A tryptophan lay among leucines and a phenylalanine on a helical stretch of the target, a DUF3630 domain-containing protein, forming a hydrophobic patch bordered by acidic residues and histidines. The binder was a nanobody (VHH) of 121 residues. All structures and binding effects described here were estimated by computation and would have to be confirmed by experiment.

Target sequence: MTQYQFDNRHNVIIITPSEMPNDDDFELWAHLFLHSSEIKIGEFEAGADRHQMRFNYEQQGFNLNFEHYSNSVWINGEGQEANHLLAALTHYFLTQMQQ

Starting nanobody sequence: QVQLVESGGGLVQAGGSLRLSCAASGFTFSRSAMHWYRQAPGKEREWVAAIIGISDSTHYADSVKGRFTISRDNAKNTVYLQMNSLKPEDTAVYYCNVREFANIDSLKSYWGQGTQVTVSA

Structure prediction before any mutation:
Amino acid sequence: MTQYQFDNRHNVIIITPSEMPNDDDFELWAHLFLHSSEIKIGEFEAGADRHQMRFNYEQQGFNLNFEHYSNSVWINGEGQEANHLLAALTHYFLTQMQQ
Amino acid sequence: QVQLVESGGGLVQAGGSLRLSCAASGFTFSRSAMHWYRQAPGKEREWVAAIIGISDSTHYADSVKGRFTISRDNAKNTVYLQMNSLKPEDTAVYYCNVREFANIDSLKSYWGQGTQVTVSA
């Protein structure tokens, strides 16, 4: 099961997939991971070392990030209002996504 | 069971066009990415294009951008590769590939048998 941990010291949600998507599959994985009624998925950006999918929750912007070399996945908020929602968003994932 | 059948290959002169089809069944398109790959004699298999099922997002190798278009007809469960302005270096066997997340933790990959495209000068 994919695990979720809110790190309020760094204002991120750490995502630990049970099986880490590889670089080529991250875009599809991210769409499926974020697919829910309360999340509006935005742009996907592929970089050399990092991929990012933007999304909205409760009218605030967030980024779902994948870093290739460290095999890291995390969510950050786009600004202070978004950061205040990270705990709520973590709870939303835990209750709707079934870890 | 997943079935992928490519068609539409053939012989064409440089500058011409072909449309490849991949009749694809036995998987959930919205949980899948559909790809085209190609392999020329003596070369490694090369990625060509992709379409992401849930978003319809499309991606292309630099060598084919502006000339090839990937698309899908959901009613026919078919993925297309429209190939325009063909060059001799596009000569290859073209393969359809499906990568499907049956669930978020399980990725599976399926390949078709391929269709030959030959572009003559």

Numbering ran sequentially along each chain, and every change was in the nanobody. Initially, CDR3 residues Phe101 and Ile104 shared target Trp29 and Leu32, Arg99 formed a salt bridge with target Asp25, and Asp105 hydrogen-bonded to target Ser18. CDR2 rested against target Leu28 and His31 and hydrogen-bonded to target Glu27 through Ser57 and His59. Each mutant was made from, and compared with, the best design so far, called the template.

The mutant carrying p.Ser55Ala, p.Phe101Tyr, p.Ile104Leu and p.Ser109Asn scored above the starting design and became the template. Tyr101 retained target Leu28, Trp29 and Leu32, although both this position and Leu107 lost touch with target Asp25. Leu104 covered target Trp29, Leu32 and Phe33 as isoleucine had, Ala55 stayed against target His31, and position 109 made no lasting contact. A better fit on the hydrophobic patch was plausible, but no single change could be credited.

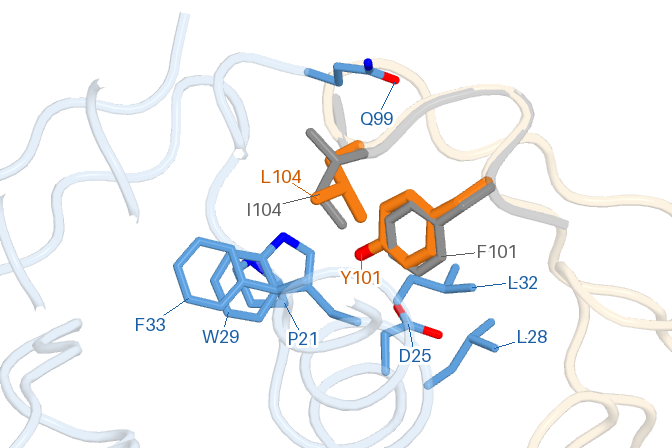
Changes p.Phe101Tyr and p.Ile104Leu near target Leu28, Trp29, Leu32 and Phe33, with old side chains in gray, new ones in orange and target residues in blue. Dashes in these pictures mark polar contacts in a single prediction; some don't hold up in repeat predictions, and the text doesn't count them.

With p.Gly53Ile and p.Ala102Pro, predicted affinity was higher, and both were carried into the template. Neither position held a steady contact before or after, yet Ile54 gained target His35 and Leu107 returned to target Asp25. Replacing glycine and introducing proline both restrict the backbone, so the benefit may have come from shaping the loops.

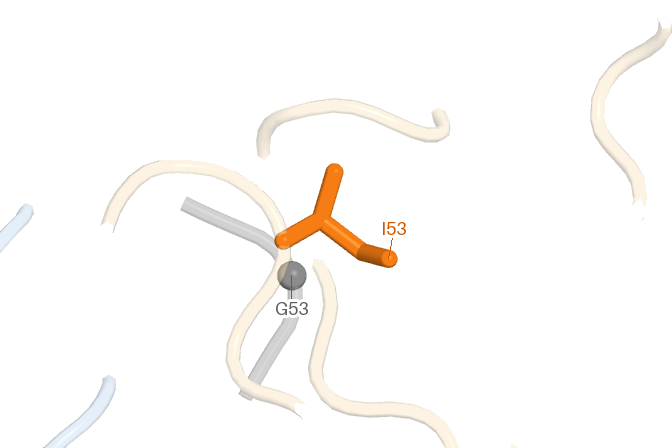
Change p.Gly53Ile, with no target residue near enough to be drawn.

The pair p.Ser32Asn and p.Leu104Asn was far inferior by the score, and no reliable binding mode emerged. Ser32 had only grazed target Leu28, whereas Leu104 had lain on target Trp29, Leu32 and Phe33. A polar amide would be costly to bury there, making position 104 the likelier cause.

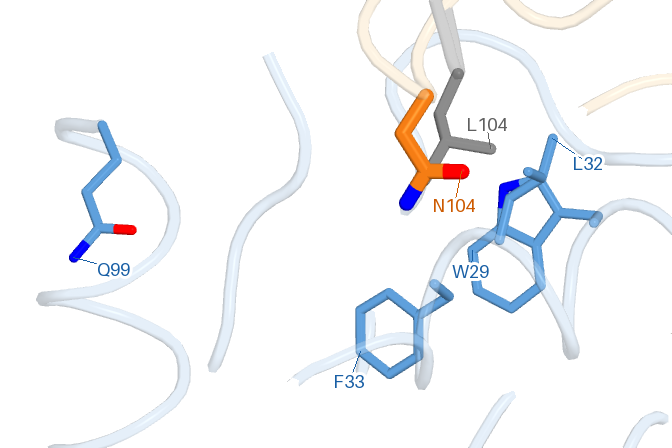
Change p.Leu104Asn beside target Trp29, Leu32 and Phe33.

Reverting to the starting residues with p.Tyr101Phe and p.Leu104Ile gave a mutant that scored far below the template. Phe101 regained target Asp25, Ile104 kept the hydrophobic contacts and added a backbone hydrogen bond to target Trp29, and Asp105 reached target Met1 and Thr2. These additions did not explain the decline, but the result suggested that Tyr101, Leu104 or their combination had contributed to the earlier gain.

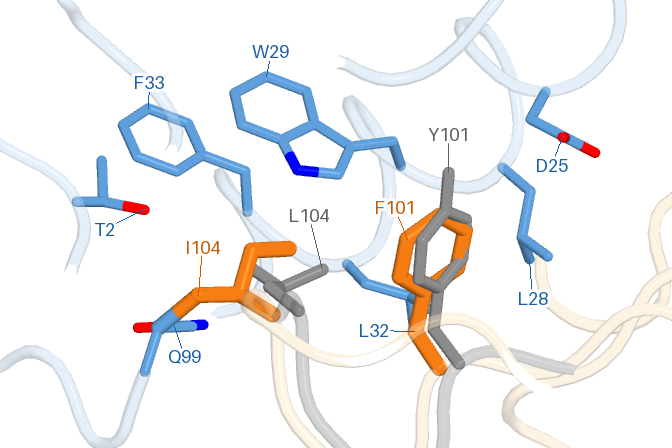
Changes p.Tyr101Phe and p.Leu104Ile with target Thr2, Asp25, Leu28, Trp29, Leu32 and Phe33.

Predicted affinity was much lower for p.Ile54Phe, p.Tyr101Gln, p.Asp105Asn and p.Ser106Gln together, and the nanobody could not be placed with confidence. Glutamine removed the ring that had covered target Leu28, Trp29 and Leu32, while phenylalanine may have been too bulky for the place of Ile54 against target His31, Leu32 and His35. The bond from position 105 to target Ser18 may also have suffered.

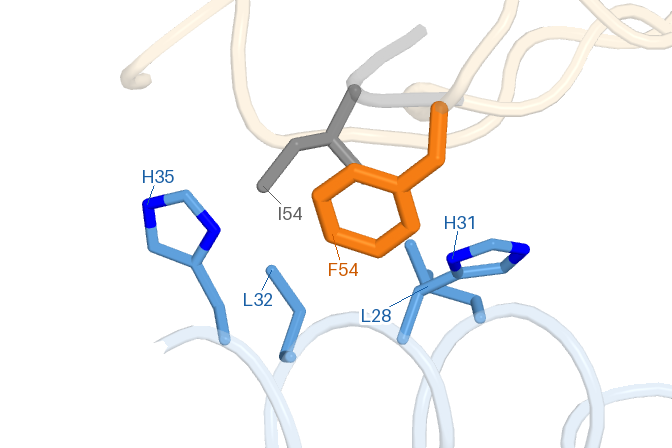
Change p.Ile54Phe, overlaid on the template pose, with target Leu28, His31, Leu32 and His35.

A mutant combining p.Arg31Ser, p.Ser32Thr, p.Ile52Leu and p.Tyr101Phe scored far below the template and had no dependable pose. Serine lacked the reach that had brought Arg31 onto target Leu32, leucine altered the branching against target Glu27 and Leu28, and position 101 lost its hydroxyl. Several modest losses of fit may have accumulated.

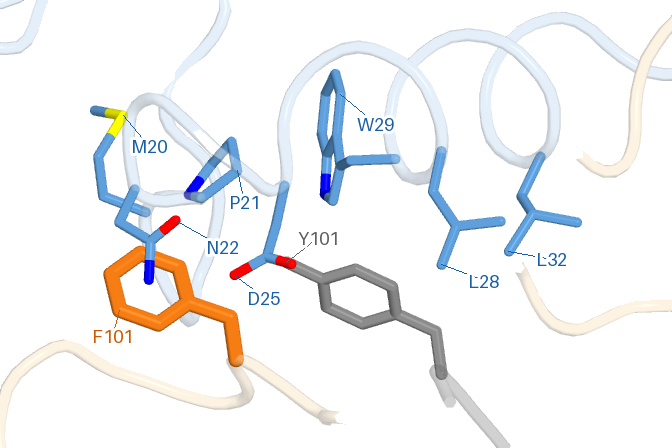
Change p.Tyr101Phe, overlaid on the template pose, with target Pro21, Asp25, Leu28, Trp29 and Leu32.

The set p.Arg99Glu, p.Tyr101Arg, p.Ser106Arg and p.Leu107Lys was greatly inferior by the score. Glu99 put a negative charge beside target Asp25, where arginine had formed a salt bridge. Arg101 and Lys107 each bridged to that aspartate instead, and Arg106 still only brushed target Glu19. However, position 101 left target Leu28 and Ile54 left target His35, so the new ion pairs apparently could not offset repulsion and poorer packing.

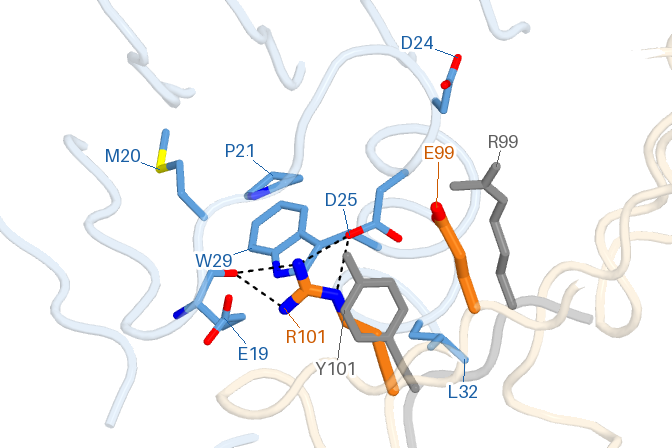
Changes p.Tyr101Arg and p.Arg99Glu near target Glu19, Asp25, Trp29 and Leu32.

For p.Ile54Pro with p.Ser57Arg, predicted affinity was far lower, and the binding mode was uncertain. Proline may have distorted CDR2 where isoleucine had met target His31, Leu32 and His35. Arginine could in principle pair with target Glu27, but was perhaps too long to replace the hydrogen bond of Ser57.

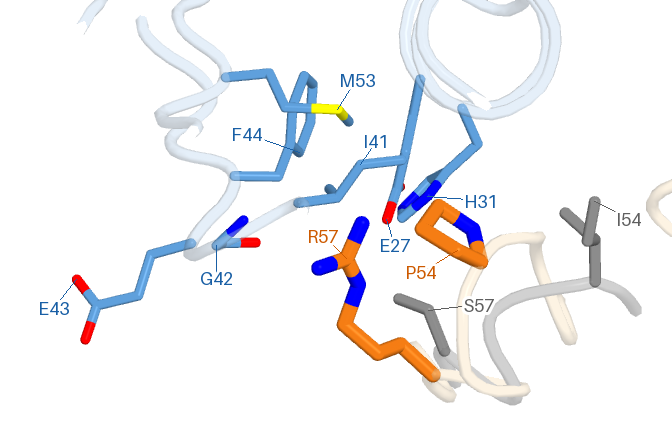
Changes p.Ile54Pro and p.Ser57Arg, overlaid on the template pose, with target Glu27, His31 and Phe44.

Introducing p.Ala55Pro and p.Leu104Ser left the mutant far below the template in score, without a trustworthy complex. Serine was probably too small and polar to cover target Trp29, Leu32 and Phe33 as leucine had. Proline could also have strained the loop where Ala55 met target His31.

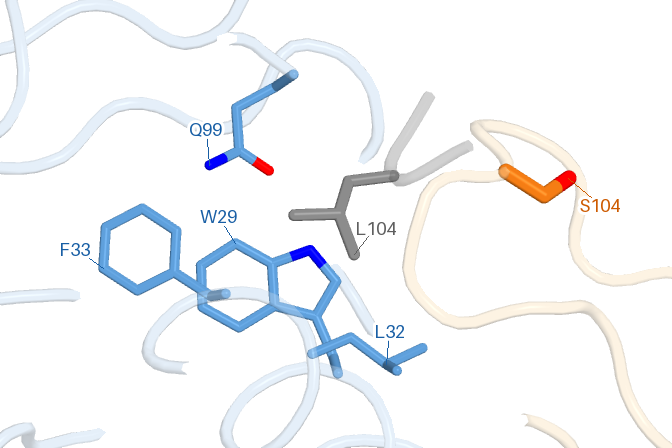
Change p.Leu104Ser, overlaid on the template pose, with target Trp29, Leu32 and Phe33.

The mutant with p.Ala33Val and p.Ile54Ala was much inferior by the score and adopted no convincing pose. Ala33 had sat against target Leu28, where valine may have been crowded. Conversely, alanine at 54 was probably too short to span target His31, Leu32 and His35.

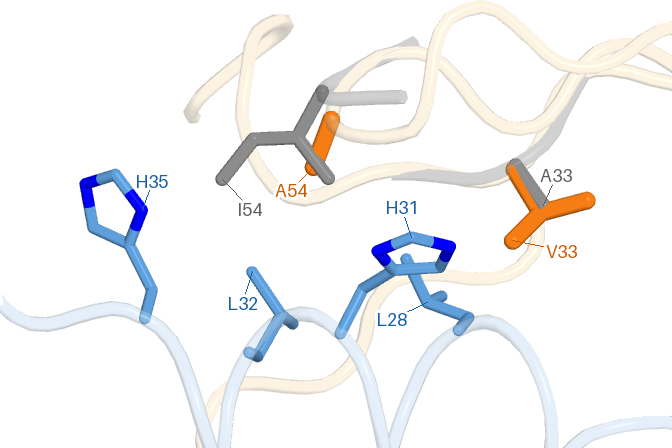
Changes p.Ile54Ala and p.Ala33Val, overlaid on the template pose, with target Leu28, His31, Leu32 and His35.

Together, p.Ser30Glu, p.Tyr101Gly, p.Ser106Tyr and p.Leu107Met gave a much lower predicted affinity and no well-defined complex. Ser30 and Ser106 had been marginal contacts, and methionine was a mild substitute for leucine beside target Asp25. Glycine was the main suspect, since it removed the side chain covering target Leu28, Trp29 and Leu32 and probably loosened CDR3.

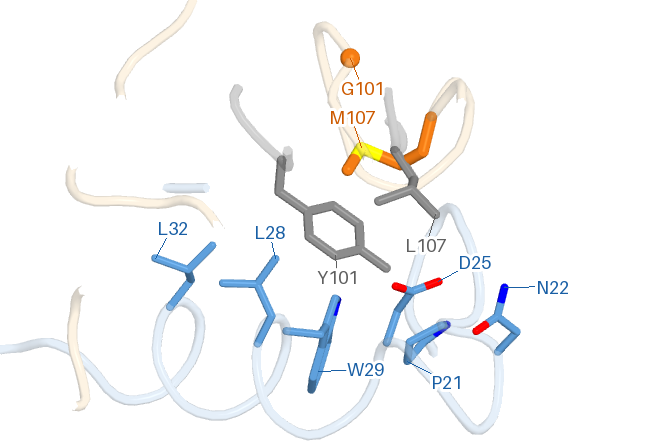
Changes p.Tyr101Gly and p.Leu107Met, overlaid on the template pose, with target Asp25, Leu28, Trp29 and Leu32.

The combination of p.Ile54Met, p.Arg99Ser, p.Leu104Tyr and p.Ser106Val scored far below the template, with its placement unresolved. Serine could not preserve the salt bridge to target Asp25, and tyrosine may have overfilled the space by target Trp29 and Phe33. Methionine also replaced a branched side chain with a flexible one against target His31. Their separate effects were unknown.

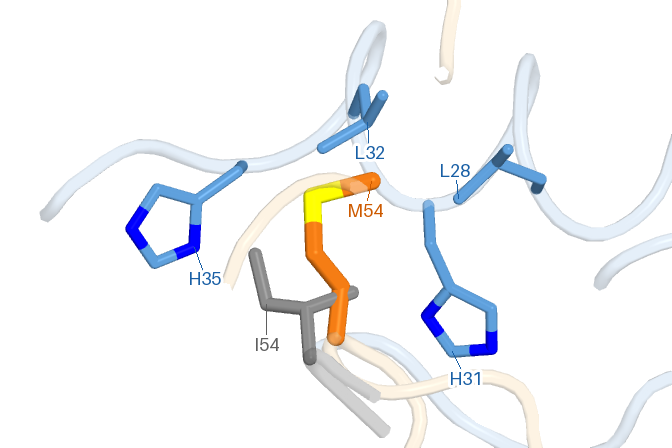
Change p.Ile54Met, overlaid on the template pose, with target Leu28, His31, Leu32 and His35.

Predicted affinity was far lower with p.Arg31Lys and p.Asp105Tyr. Lys31 still lay against target Leu32, but Tyr105 exchanged the hydrogen bond to target Ser18 for packing against that residue and target Gln99. The nanobody shifted, separating Ile54 from target His35 and Leu104 from target Phe33. The larger ring may have displaced it from the hydrophobic patch.

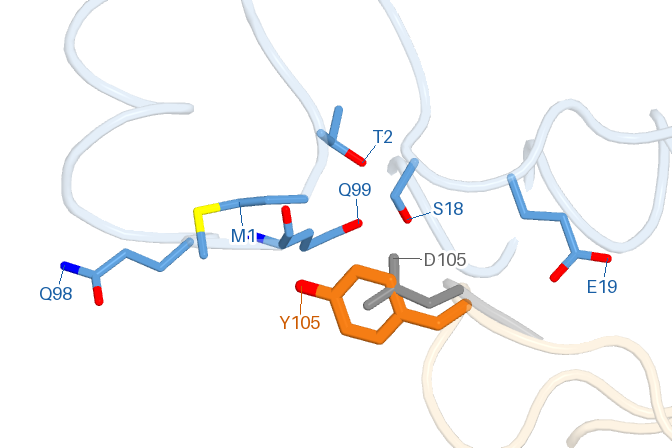
Change p.Asp105Tyr near target Met1, Ser18, Glu19 and Gln99.

A mutant bearing p.Tyr101Ile and p.Leu107His was far inferior by the score. Ile101 touched the same target residues as tyrosine, though perhaps less fully than a flat ring. His107 left target Asp25 for target Glu19 and Pro21, hydrogen-bonding to the glutamate, while Ile54 lost target His35. Contacts with the target loop evidently did not compensate for what was given up on the helix.

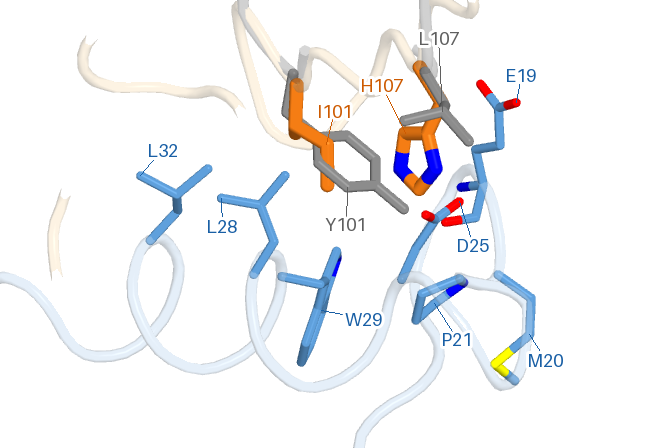
Changes p.Tyr101Ile and p.Leu107His with target Glu19, Pro21, Asp25, Leu28, Trp29 and Leu32.

Changes p.Ser30Ile and p.Ala55Ser scored about level with the template, which was retained. Position 30 still only skimmed target Leu32, and Ser55 added a hydrogen bond to its contact with target His31. Both positions seemed tolerant of these substitutions, and the earlier move to Ala55 had probably contributed little.

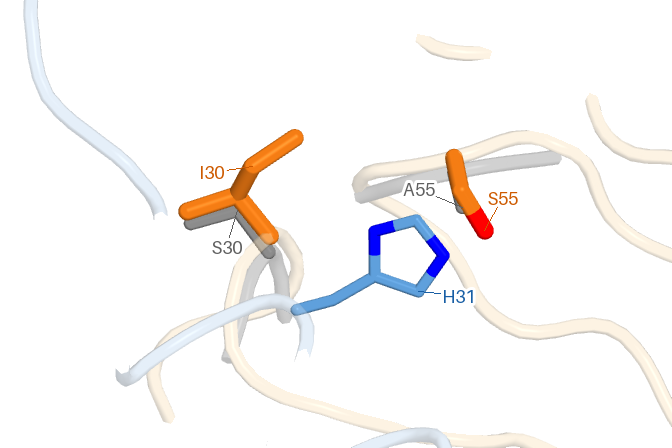
Changes p.Ala55Ser and p.Ser30Ile with target His31.

With p.Ser30Trp, p.Ala33Ile, p.Ile54Glu and p.Leu107Arg, the mutant scored far below the template and could not be reliably positioned. Isoleucine enlarged the small residue facing target Leu28, and glutamate brought charge to a hydrophobic contact with target Leu32 and its neighbouring histidines. Either could have outweighed any attraction between Arg107 and target Asp25.

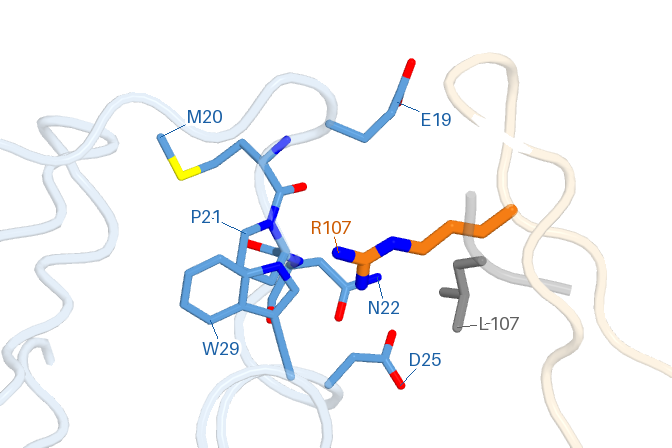
Change p.Leu107Arg, overlaid on the template pose, with target Glu19, Pro21, Asp25 and Trp29.

Predicted affinity was much lower for p.Ser32Gly, p.Ile52Leu, p.Tyr101Arg and p.Leu104Trp, and the pose was doubtful. Both residues covering target Trp29 and Leu32 were replaced, one by a charged chain and the other by a much larger ring. This probably spoiled the fit, although the changes at 32 and 52, near target Leu28, could have contributed.

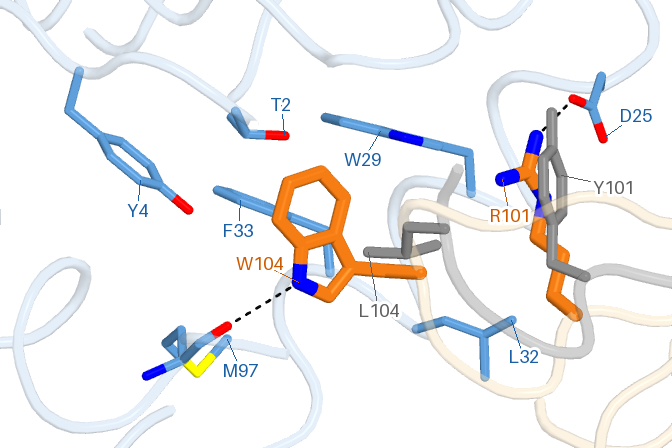
Changes p.Leu104Trp and p.Tyr101Arg near target Asp25, Trp29, Leu32 and Phe33.

The pair p.Ser57Asp and p.Tyr101Trp proved greatly inferior by the score. Asp57 replaced a hydrogen bond to target Glu27 with a close approach of like charges. Trp101 kept target Trp29 but traded target Leu28 and Leu32 for Glu19, Pro21 and Asp25. Leu107 gained a backbone hydrogen bond to target Glu19, while Ile54 and Asp105 lost target His35 and Ser18, respectively. Repulsion and a displaced ring were both plausible causes.

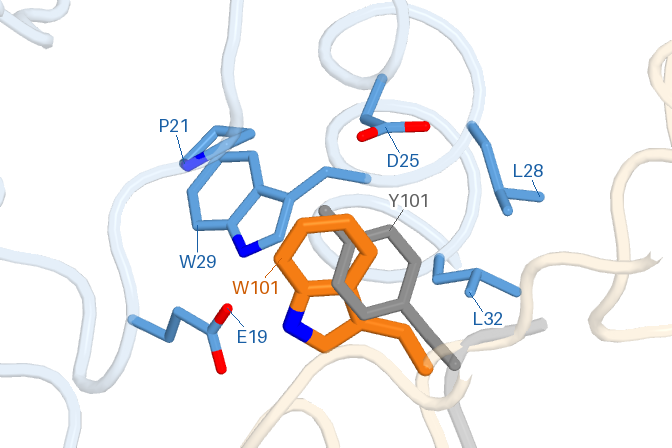
Change p.Tyr101Trp with target Glu19, Pro21, Asp25, Leu28, Trp29 and Leu32.

The mutant with p.Arg99Leu and p.Asp105Ile scored far below the template and yielded no credible binding mode. Neither aliphatic side chain could reproduce the salt bridge to target Asp25 or the hydrogen bond to target Ser18, suggesting that the rim of the site needed polar partners.

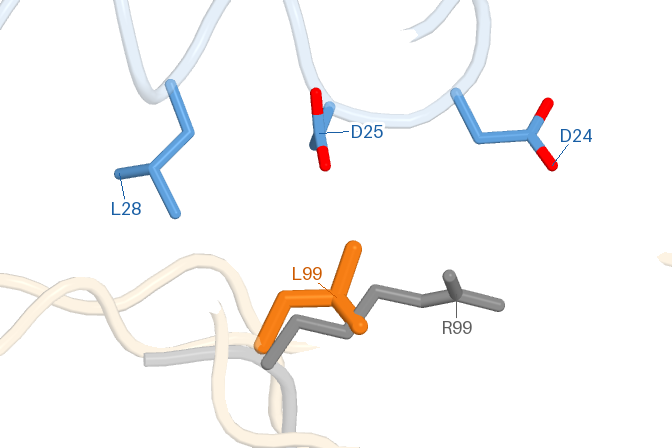
Change p.Arg99Leu near target Asp24, Asp25 and Leu28.

The best design overall was the second mutant, carrying p.Gly53Ile, p.Ser55Ala, p.Phe101Tyr, p.Ala102Pro, p.Ile104Leu and p.Ser109Asn. It scored far above the starting design, and its interface was predicted with moderate confidence.

Final nanobody sequence: QVQLVESGGGLVQAGGSLRLSCAASGFTFSRSAMHWYRQAPGKEREWVAAIIIIADSTHYADSVKGRFTISRDNAKNTVYLQMNSLKPEDTAVYYCNVREYPNLDSLKNYWGQGTQVTVSA

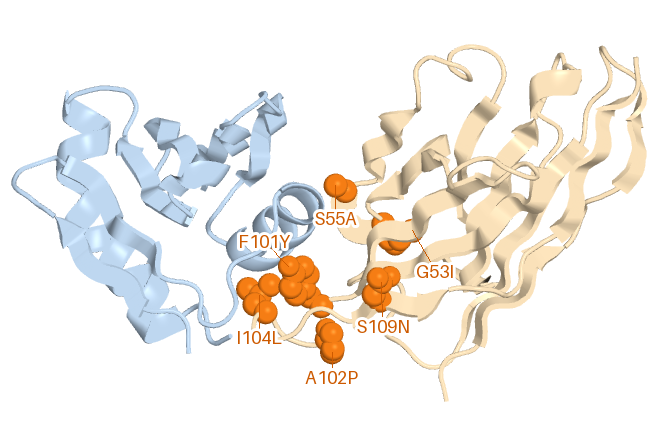
The final complex, with the target in pale blue, the nanobody in pale orange and side chains differing from the start as orange spheres.

Although changes were always tested in groups, the predictions favored a closely fitted hydrophobic centre: Tyr101 and Leu104 over target Leu28, Trp29, Leu32 and Phe33, Ile54 against target His31, Leu32 and His35, and Ile52 and a small Ala33 beside target Leu28. At the rim, they favored a positive Arg99 and an aliphatic Leu107 at target Asp25, hydrogen-bonding Ser57 and His59 at target Glu27, and a compact, polar Asp105 at target Ser18. Ile53 and Pro102 were favored as a pair, possibly for loop shape, while position 55 accepted alanine or serine. They argued against acidic residues facing target Asp25 or Glu27, against charged, small or oversized replacements on the hydrophobic patch, and against trading that packing for extra peripheral bonds.